Refining a nanobody against a head-to-tail stopper protein

The target was a head-to-tail stopper protein, with this sequence: MTFPAQFDVQYEKYRAGAKNAHGNAVDAWDPPVPRKVIGWGPPQSSQPEPKLAGHDREVVDIEVMVPPDWTSGHRDRITLPGEGITQQIGGVESTAGNPFGWVPGHIINVRRVDG

The starting binder was a 126-residue nanobody: DVQLVESGGGLVQAGGSLRLSCAASGFTFNLLFEYWGRQAPGKGREWVSGIIRLGGIKAYASSVKGRFTISRDNAKNTLYLQMNNLKPEDTALYYCVKALRNKVGKDDKSKRYNYWGQGTQVTVSS

Predicted structure:
Amino acid sequence: MTFPAQFDVQYEKYRAGAKNAHGNAVDAWDPPVPRKVIGWGPPQSSQPEPKLAGHDREVVDIEVMVPPDWTSGHRDRITLPGEGITQQIGGVESTAGNPFGWVPGHIINVRRVDG
Amino acid sequence: DVQLVESGGGLVQAGGSLRLSCAASGFTFNLLFEYWGRQAPGKGREWVSGIIRLGGIKAYASSVKGRFTISRDNAKNTLYLQMNNLKPEDTALYYCVKALRNKVGKDDKSKRYNYWGQGTQVTVSS
Repeated sequence: MTFPAQFDVQYEKYRAGAKNAHGNAVDAWDPPVPRKVIGWGPPQSSQPEPKLAGHDREVVDIEVMVPPDWTSGHRDRITLPGEGITQQIGGVESTAGNPFGWVPGHIINVRRVDG
Repeated sequence: DVQLVESGGGLVQAGGSLRLSCAASGFTFNLLFEYWGRQAPGKGREWVSGIIRLGGIKAYASSVKGRFTISRDNAKNTLYLQMNNLKPEDTALYYCVKALRNKVGKDDKSKRYNYWGQGTQVTVSS
């Protein structure tokens, strides 16, 4: 039993190694597709310090809780209702390993893109 | 130094109600999620109900859906389980579980901690 994935979002997979018509490297994403997530919100912490994620220790703006079968990666984009376009920092953070063997879903750490 | 204390269990007749509480002291940060689990004699551990996002999203095992309600008081950092229409098969030791991650500023994949208390016994007689 998992949390219900009831919120529609738009997901864009990052395409590494994309080039323009002149052969120059560019950032590119696949066309947006709808996916469902459990919910999102500010990073959960009892401390005032910001949450960091990924190799470069980027500041996490939002945690997105996703279903257990979710796949995504660094730099993928997720457009959240009311939050705009966000970009994933690092990989999917697993929530497995609890004493009751329950896997409620996973967490993706994202930053806002409009900065 | 995180201490969790479950309370509110007891002996009750079938059809009755109980409200379990989970109080925490020495609380840590990076709370991922909270839930109630239970273990009956001679049976494995069973997840009962969970809550994330400080109460915004809730889930229930099919065996308790419609009868049990999970909630929390964010000001008191206290987790609750309201159990109505109790049945003999609900007899178990009930545990409050909190799942946390390492400190902010550490690798988000490095380590997770699960904390649970001693449990509170619920016994439902027919």

All structures and binding effects described here were predicted by computation, not measured. Residues are numbered sequentially along each chain, not by an antibody convention.

In the starting model, binder Tyr35, Arg45, Trp47, Tyr95, Val97 and Trp116 gathered around the target loop carrying Asn98, Pro99, Phe100 and Trp102. The binder's CDR2 loop covered target Phe3, Ile38 and Met65, while its CDR3 residue Arg101 formed salt bridges with target Glu63 and Glu93. Each round made substitutions in the best binder so far, called the template, and was judged against it.

1. Leu32 to Ile, Lys106 to Asp and Asp107 to Gly were tried together. Only Leu32 had a steady contact, with target Ile107. The variant was predicted to engage the target about as strongly as the template did, and was not kept. Ile32 preserved the contact and the other two merely grazed the target, which probably explained the tie.

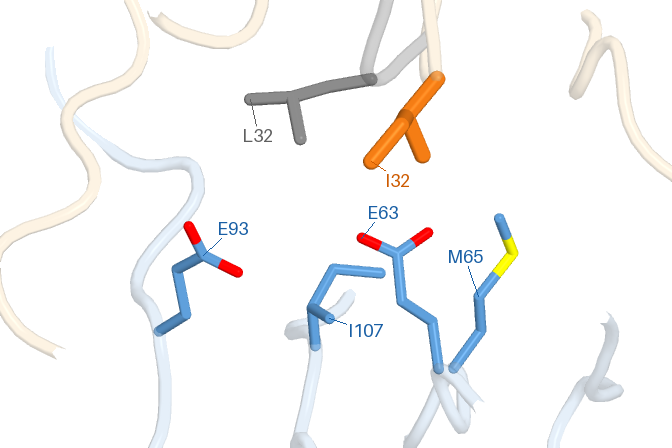
Leu32 to Ile near target Met65 and Ile107, with the old side chain gray, the new one orange and target residues blue. The close-ups each come from a single predicted structure, whose polar contacts are dashed; the description keeps to bonds found in a majority of the models.

2. Asn102 to Val, Lys109 to Tyr and Arg112 to Phe altered CDR3. Of these, only Arg112 had reached the target, brushing its Ser94. The predicted outcome was essentially no change, so the template stayed. Phe112 rested against target Glu93 and Tyr109 skimmed target Gln47 and Glu49, apparently for little net benefit.

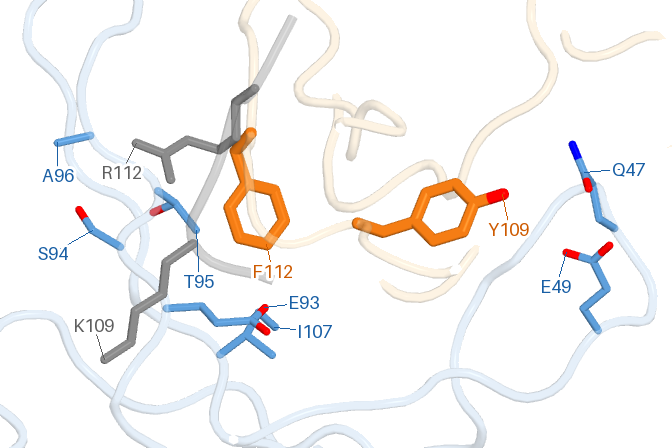
Arg112 to Phe and Lys109 to Tyr, with target Gln47, Glu49 and Glu93.

3. Gly55 to His was paired with Arg112 to Phe. Gly55 had no lasting contact, and Arg112 only brushed target Ser94. The pair left a stronger predicted binder, which became the template. His55 lay against target Phe7 and hydrogen-bonded to the backbone of target Trp40, while Phe112 covered target Thr95 and Ile107. Both rings plausibly buried more surface, though neither was tested alone.

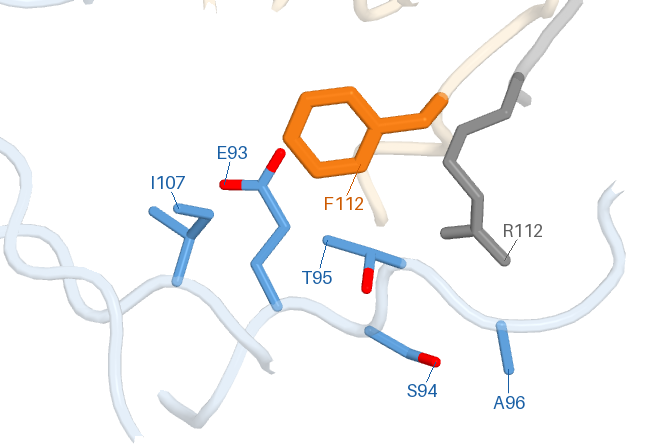
Arg112 to Phe beside target Thr95 and Ile107.

4. Leu32 to Thr came with Ala59 to Tyr. Leu32 had touched target Gln44, Met65 and Ile107, and Ala59 target Phe3. With these introduced, predicted affinity fell sharply, and they were dropped. No reliable binding arrangement emerged. Tyrosine may have crowded target Phe3, or threonine may have suited its nonpolar neighbors poorly.

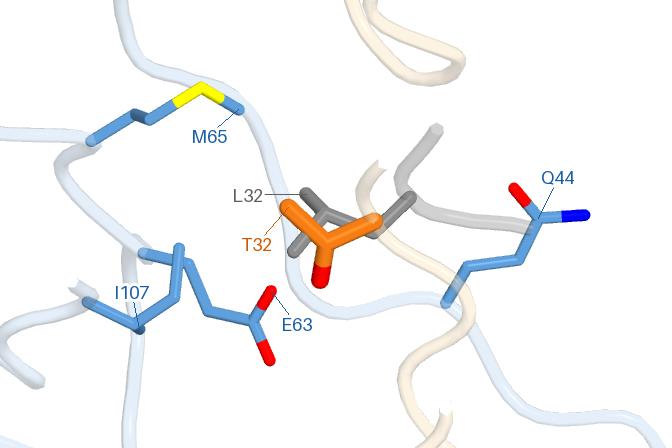
Leu32 to Thr near target Gln44, Met65 and Ile107.

5. Leu32 to Gly came with Lys58 to Arg. Leu32 had the same partners as before, and Lys58 grazed target Phe3 and Pro4. With both installed, the binder was modelled as roughly equivalent, and the template stayed. Neither new residue held a contact, but binder Leu31 met target Gln44 and binder Phe33 met target Ile107, perhaps compensating for the missing leucine.

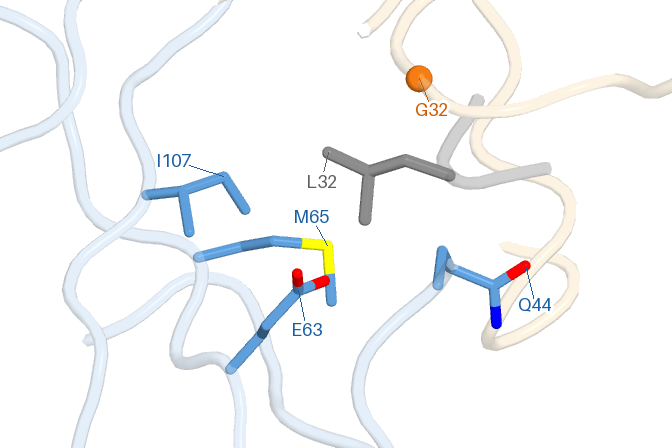
Leu32 to Gly near target Gln44, Met65 and Ile107.

6. Arg101 to Thr accompanied Lys103 to His. Besides making its salt bridges, Arg101 had hydrogen-bonded to the backbone of target Gln44 and lain against target Lys51; Lys103 had no steady partner. The variant was predicted to bind about as strongly as the template, which was retained. Thr101 made only faint contacts, and His103 leaned on target Lys51. Relief of repulsion from that lysine may have offset the lost salt bridges.

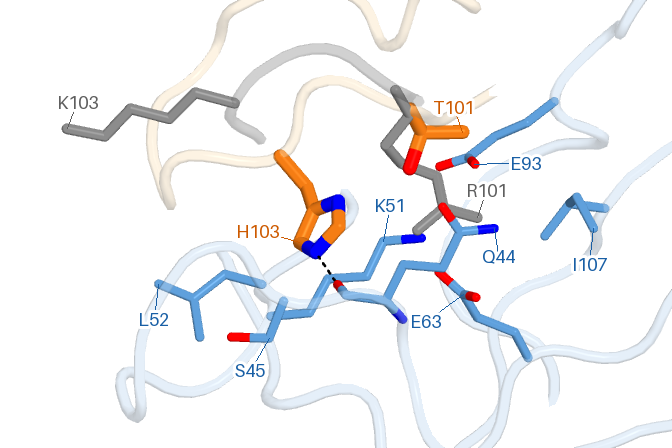
Arg101 to Thr and Lys103 to His, with target Lys51, Glu63 and Glu93.

7. Phe29 to Thr and Asn30 to Gln altered CDR1, where Phe29 had skimmed target Gln47 and Asn30 had rested on target Gln44. The predicted outcome was a loss, and the pair was discarded. Thr29 met target Ser46 and Gln30 still touched target Gln44, so the contacts did not explain the decline.

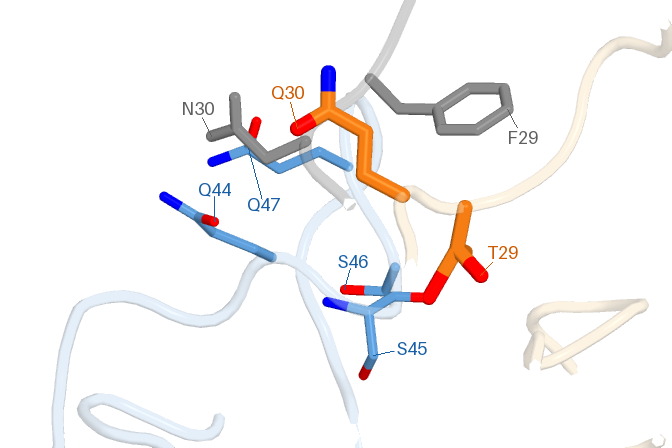
Phe29 to Thr and Asn30 to Gln along target Gln44, Ser46 and Gln47.

8. Leu31 to Thr, Ile57 to Lys and Asn114 to Leu were combined. Leu31 had grazed target Gln44, Ile57 had covered target Phe3, Pro4 and Ile38, and Asn114 had touched target Asn98 and Pro99. The set left a far weaker predicted binder, with no dependable placement, and was rejected. Putting a charge on a hydrophobic patch was one plausible cause.

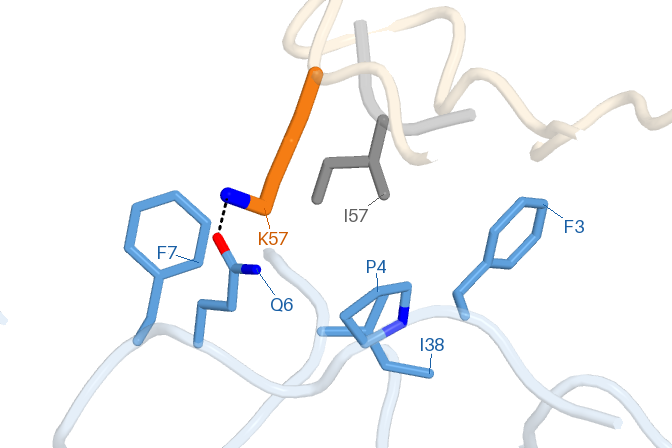
Ile57 to Lys near target Phe3, Pro4 and Ile38.

9. Ile52 to Thr and Ile57 to Val shortened two CDR2 side chains. Ile52 had touched target Phe3 and Met65, and Ile57 target Phe3, Pro4 and Ile38. With these introduced, computed affinity rose, and the variant became the template. Both residues still met target Phe3, Val57 kept target Pro4, and binder His55 gained packing against target Trp40. Smaller side chains may have let the loop settle more comfortably.

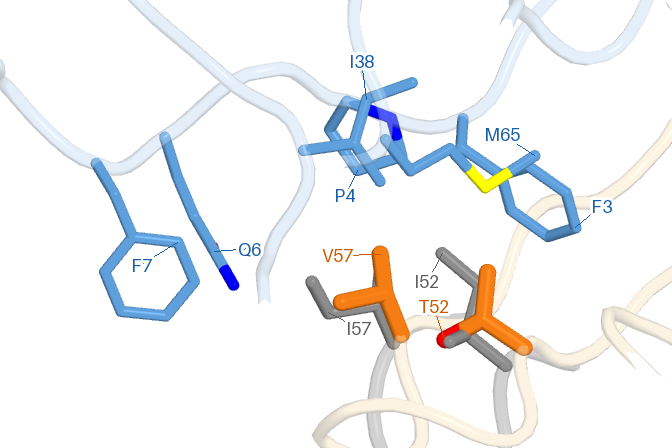
Ile52 to Thr and Ile57 to Val, with target Phe3, Pro4, Ile38 and Met65.

10. Tyr35 to Ser was paired with Gly50 to Arg. Tyr35 had hydrogen-bonded to target Asn98 and nestled against target Phe100 and Trp102, while Gly50 lightly touched target Phe3 and Trp102. With both installed, the binder was modelled as far inferior and set aside. It found no convincing fit, perhaps because serine left a gap or arginine lacked room.

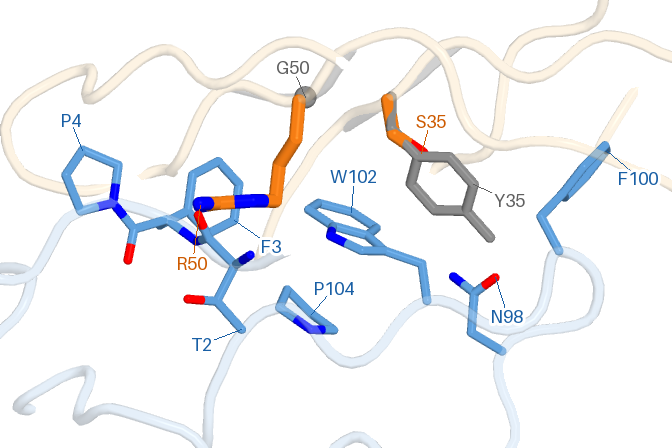
Tyr35 to Ser and Gly50 to Arg, overlaid on the template's pose, with target Phe3, Asn98, Phe100 and Trp102.

11. Leu32 to Ile, Gly50 to His and Phe112 to Ser came next. Leu32 had touched target Ile107, Gly50 had grazed target Phe3 and Trp102, and Phe112 had covered target Ser94 and Thr95. The variant was predicted to engage the target far less strongly than the template did, and was dropped. Its placement was uncertain. Since Ile32 had been tolerated earlier, crowding at position 50 or loss of the ring at 112 seemed likelier causes.

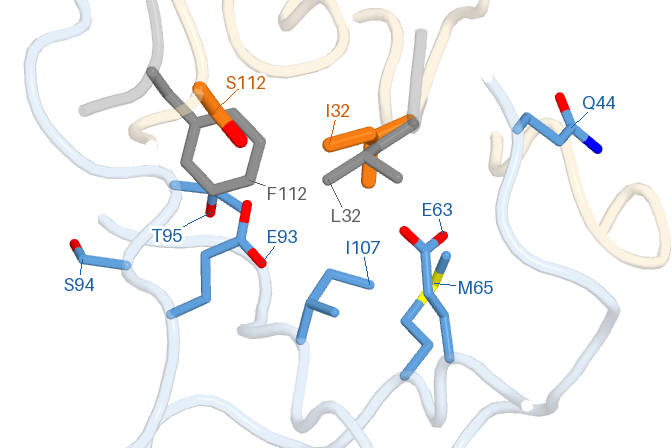
Leu32 to Ile and Phe112 to Ser, with target Ser94, Thr95 and Ile107.

12. Tyr35 to Arg and Phe112 to Ile replaced two rings, the first contacting target Asn98, Phe100 and Trp102, the second target Ser94 and Thr95. The computed outcome was a large loss, so the template stayed. Arg35 touched target Trp102 and Pro104 but lacked the hydrogen bond, and Ile112 kept only target Thr95. Both sites probably preferred a broad aromatic face.

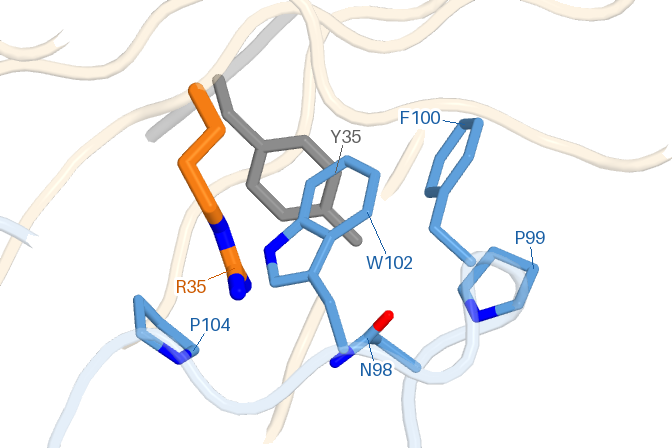
Tyr35 to Arg among target Asn98, Phe100, Trp102 and Pro104.

13. Arg53 to Thr, Ala99 to Leu and Asn114 to Asp were combined. Arg53 had hydrogen-bonded to target Gln44, Ala99 had no steady partner, and Asn114 touched target Pro99. The set left a far stronger predicted binder, which became the template. Thr53 lost contact, the Leu99 backbone bonded to target Gln44, and Asp114 stayed on target Pro99. Binder Asn30 gained a hydrogen bond to the backbone of target Pro43, and binder Leu32 reached target Trp40. The loops seemed to have resettled, though no single substitution could be credited.

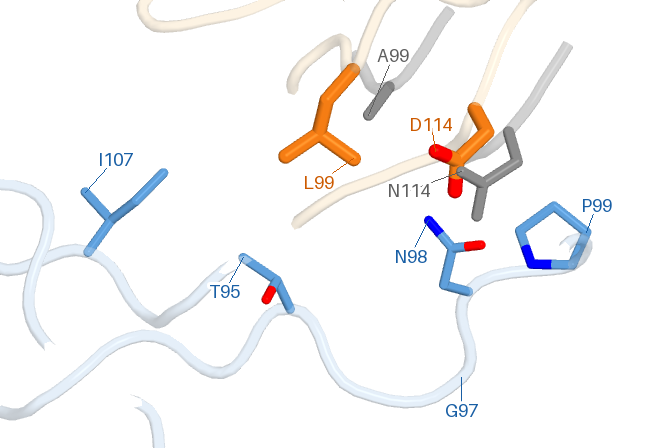
Ala99 to Leu and Asn114 to Asp, with target Thr95, Asn98 and Pro99.

14. Leu99 to Gly and Asp114 to Gln changed the residues contacting target Gln44 and Pro99, respectively. With these introduced, predicted affinity fell steeply, and neither was kept. Gly99 lost the backbone hydrogen bond, Gln114 shifted to target Asn98, and binder Asn30 lost its bond to target Pro43. A more flexible CDR3 or the missing negative charge may have unsettled the arrangement.

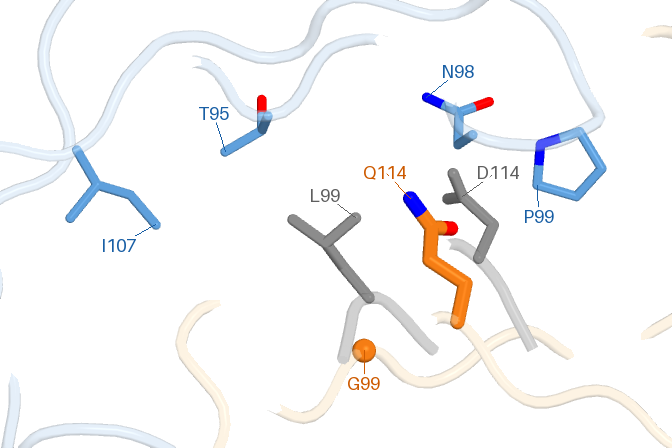
Leu99 to Gly and Asp114 to Gln, with target Thr95, Asn98 and Pro99.

15. Thr28 to Val accompanied Phe112 to Ser. Thr28 had skimmed target Ser46, while Phe112 covered target Glu93, Ser94, Thr95 and Ile107. With both installed, the binder was expected to be inferior and was discarded. Val28 held no contact and Ser112 only brushed target Ser94, making lost aromatic packing the likelier reason.

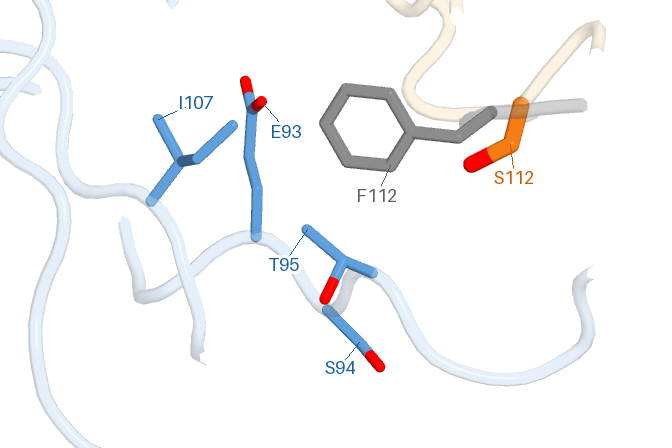
Phe112 to Ser beside target Glu93, Ser94, Thr95 and Ile107.

16. Leu99 to His came with Leu100 to Met. The Leu99 backbone had bonded to target Gln44, which Leu100 grazed. The variant was predicted to bind far less strongly than the template, which stayed. Both new residues made only light contact, and binder Asn30 lost target Pro42 and Pro43. Together with round 14, this suggested that leucine at 99 helped position the loops.

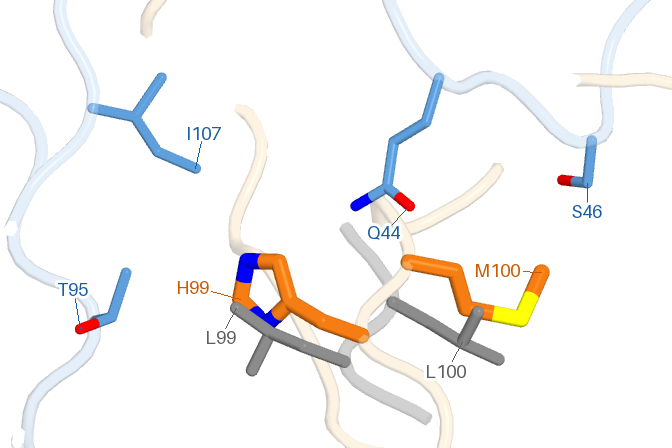
Leu99 to His and Leu100 to Met, with target Gln44 and Thr95.

17. Gly50 to Lys was paired with His55 to Arg. Gly50 had lain near target Phe3 and Trp102, and His55 against target Phe7, Gly39 and Trp40. The predicted outcome was a large loss, and the pair was rejected. No trustworthy complex emerged. As in rounds 10 and 11, position 50 may have lacked room, though losing the histidine could also have mattered.

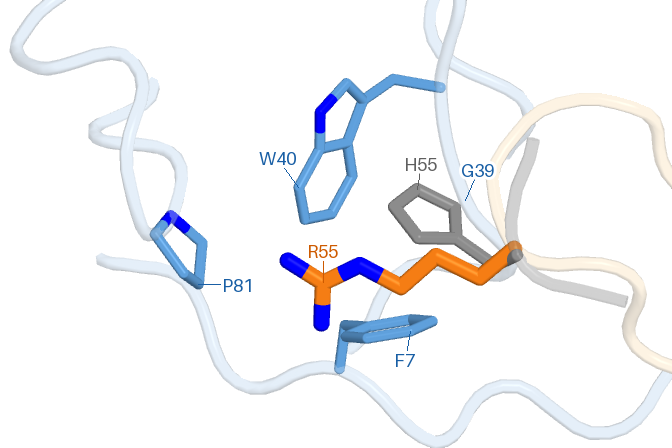
His55 to Arg, overlaid on the template's pose, with target Phe7, Gly39 and Trp40.

18. Leu32 to Ala, Leu54 to Trp and Arg101 to Phe were combined. Leu32 had touched target Trp40, Gly41, Glu63 and Ile107, and Leu54 target Trp40. Arg101 had bridged to target Glu63 and Glu93 and hydrogen-bonded to target Asn109. The set left a weaker predicted binder and was not kept. Trp54 spread over more of the target, but Ala32 scarcely reached it. Phe101 kept target Gln44 and Lys51 while losing arginine's side-chain bonds. These losses probably outweighed the added packing.

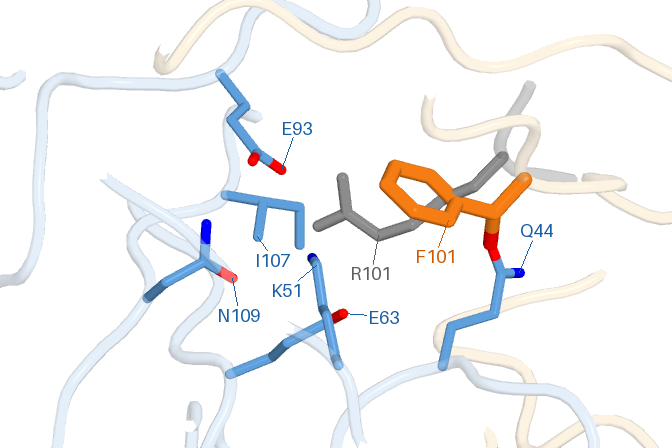
Arg101 to Phe among target Gln44, Lys51, Glu63, Glu93 and Asn109.

The best design came from round 13 and was predicted to bind far better than the start. It carried Ile52 to Thr, Arg53 to Thr, Gly55 to His, Ile57 to Val, Ala99 to Leu, Arg112 to Phe and Asn114 to Asp.

Its sequence was: DVQLVESGGGLVQAGGSLRLSCAASGFTFNLLFEYWGRQAPGKGREWVSGITTLHGVKAYASSVKGRFTISRDNAKNTLYLQMNNLKPEDTALYYCVKLLRNKVGKDDKSKFYDYWGQGTQVTVSS

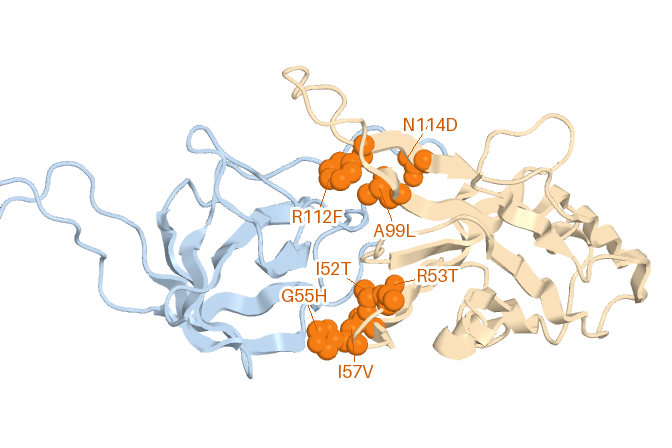
The whole final complex, with the target pale blue, the binder pale orange and side chains that differ from the start as orange spheres.

The predictions favored an aromatic cradle of binder Tyr35, Trp47, Tyr95 and Trp116 around the target loop bearing Phe100. In CDR2 they favored compact Thr52 and Val57 over target Phe3, with His55 beside target Phe7 and Trp40. In CDR3 they favored Phe112 over target Thr95 and Ile107, and Leu99 together with Asp114 and the CDR2 residue Thr53. Binder Leu32 and Arg101 were well connected in the best design, although earlier templates tolerated their replacement.

The predictions disfavored variants with bulky residues at binder positions 50 or 59, lysine at 57, glycine or histidine at 99, or loss of the ring at 35 or 112. Because every round changed several residues, each of these single-position preferences remained an inference.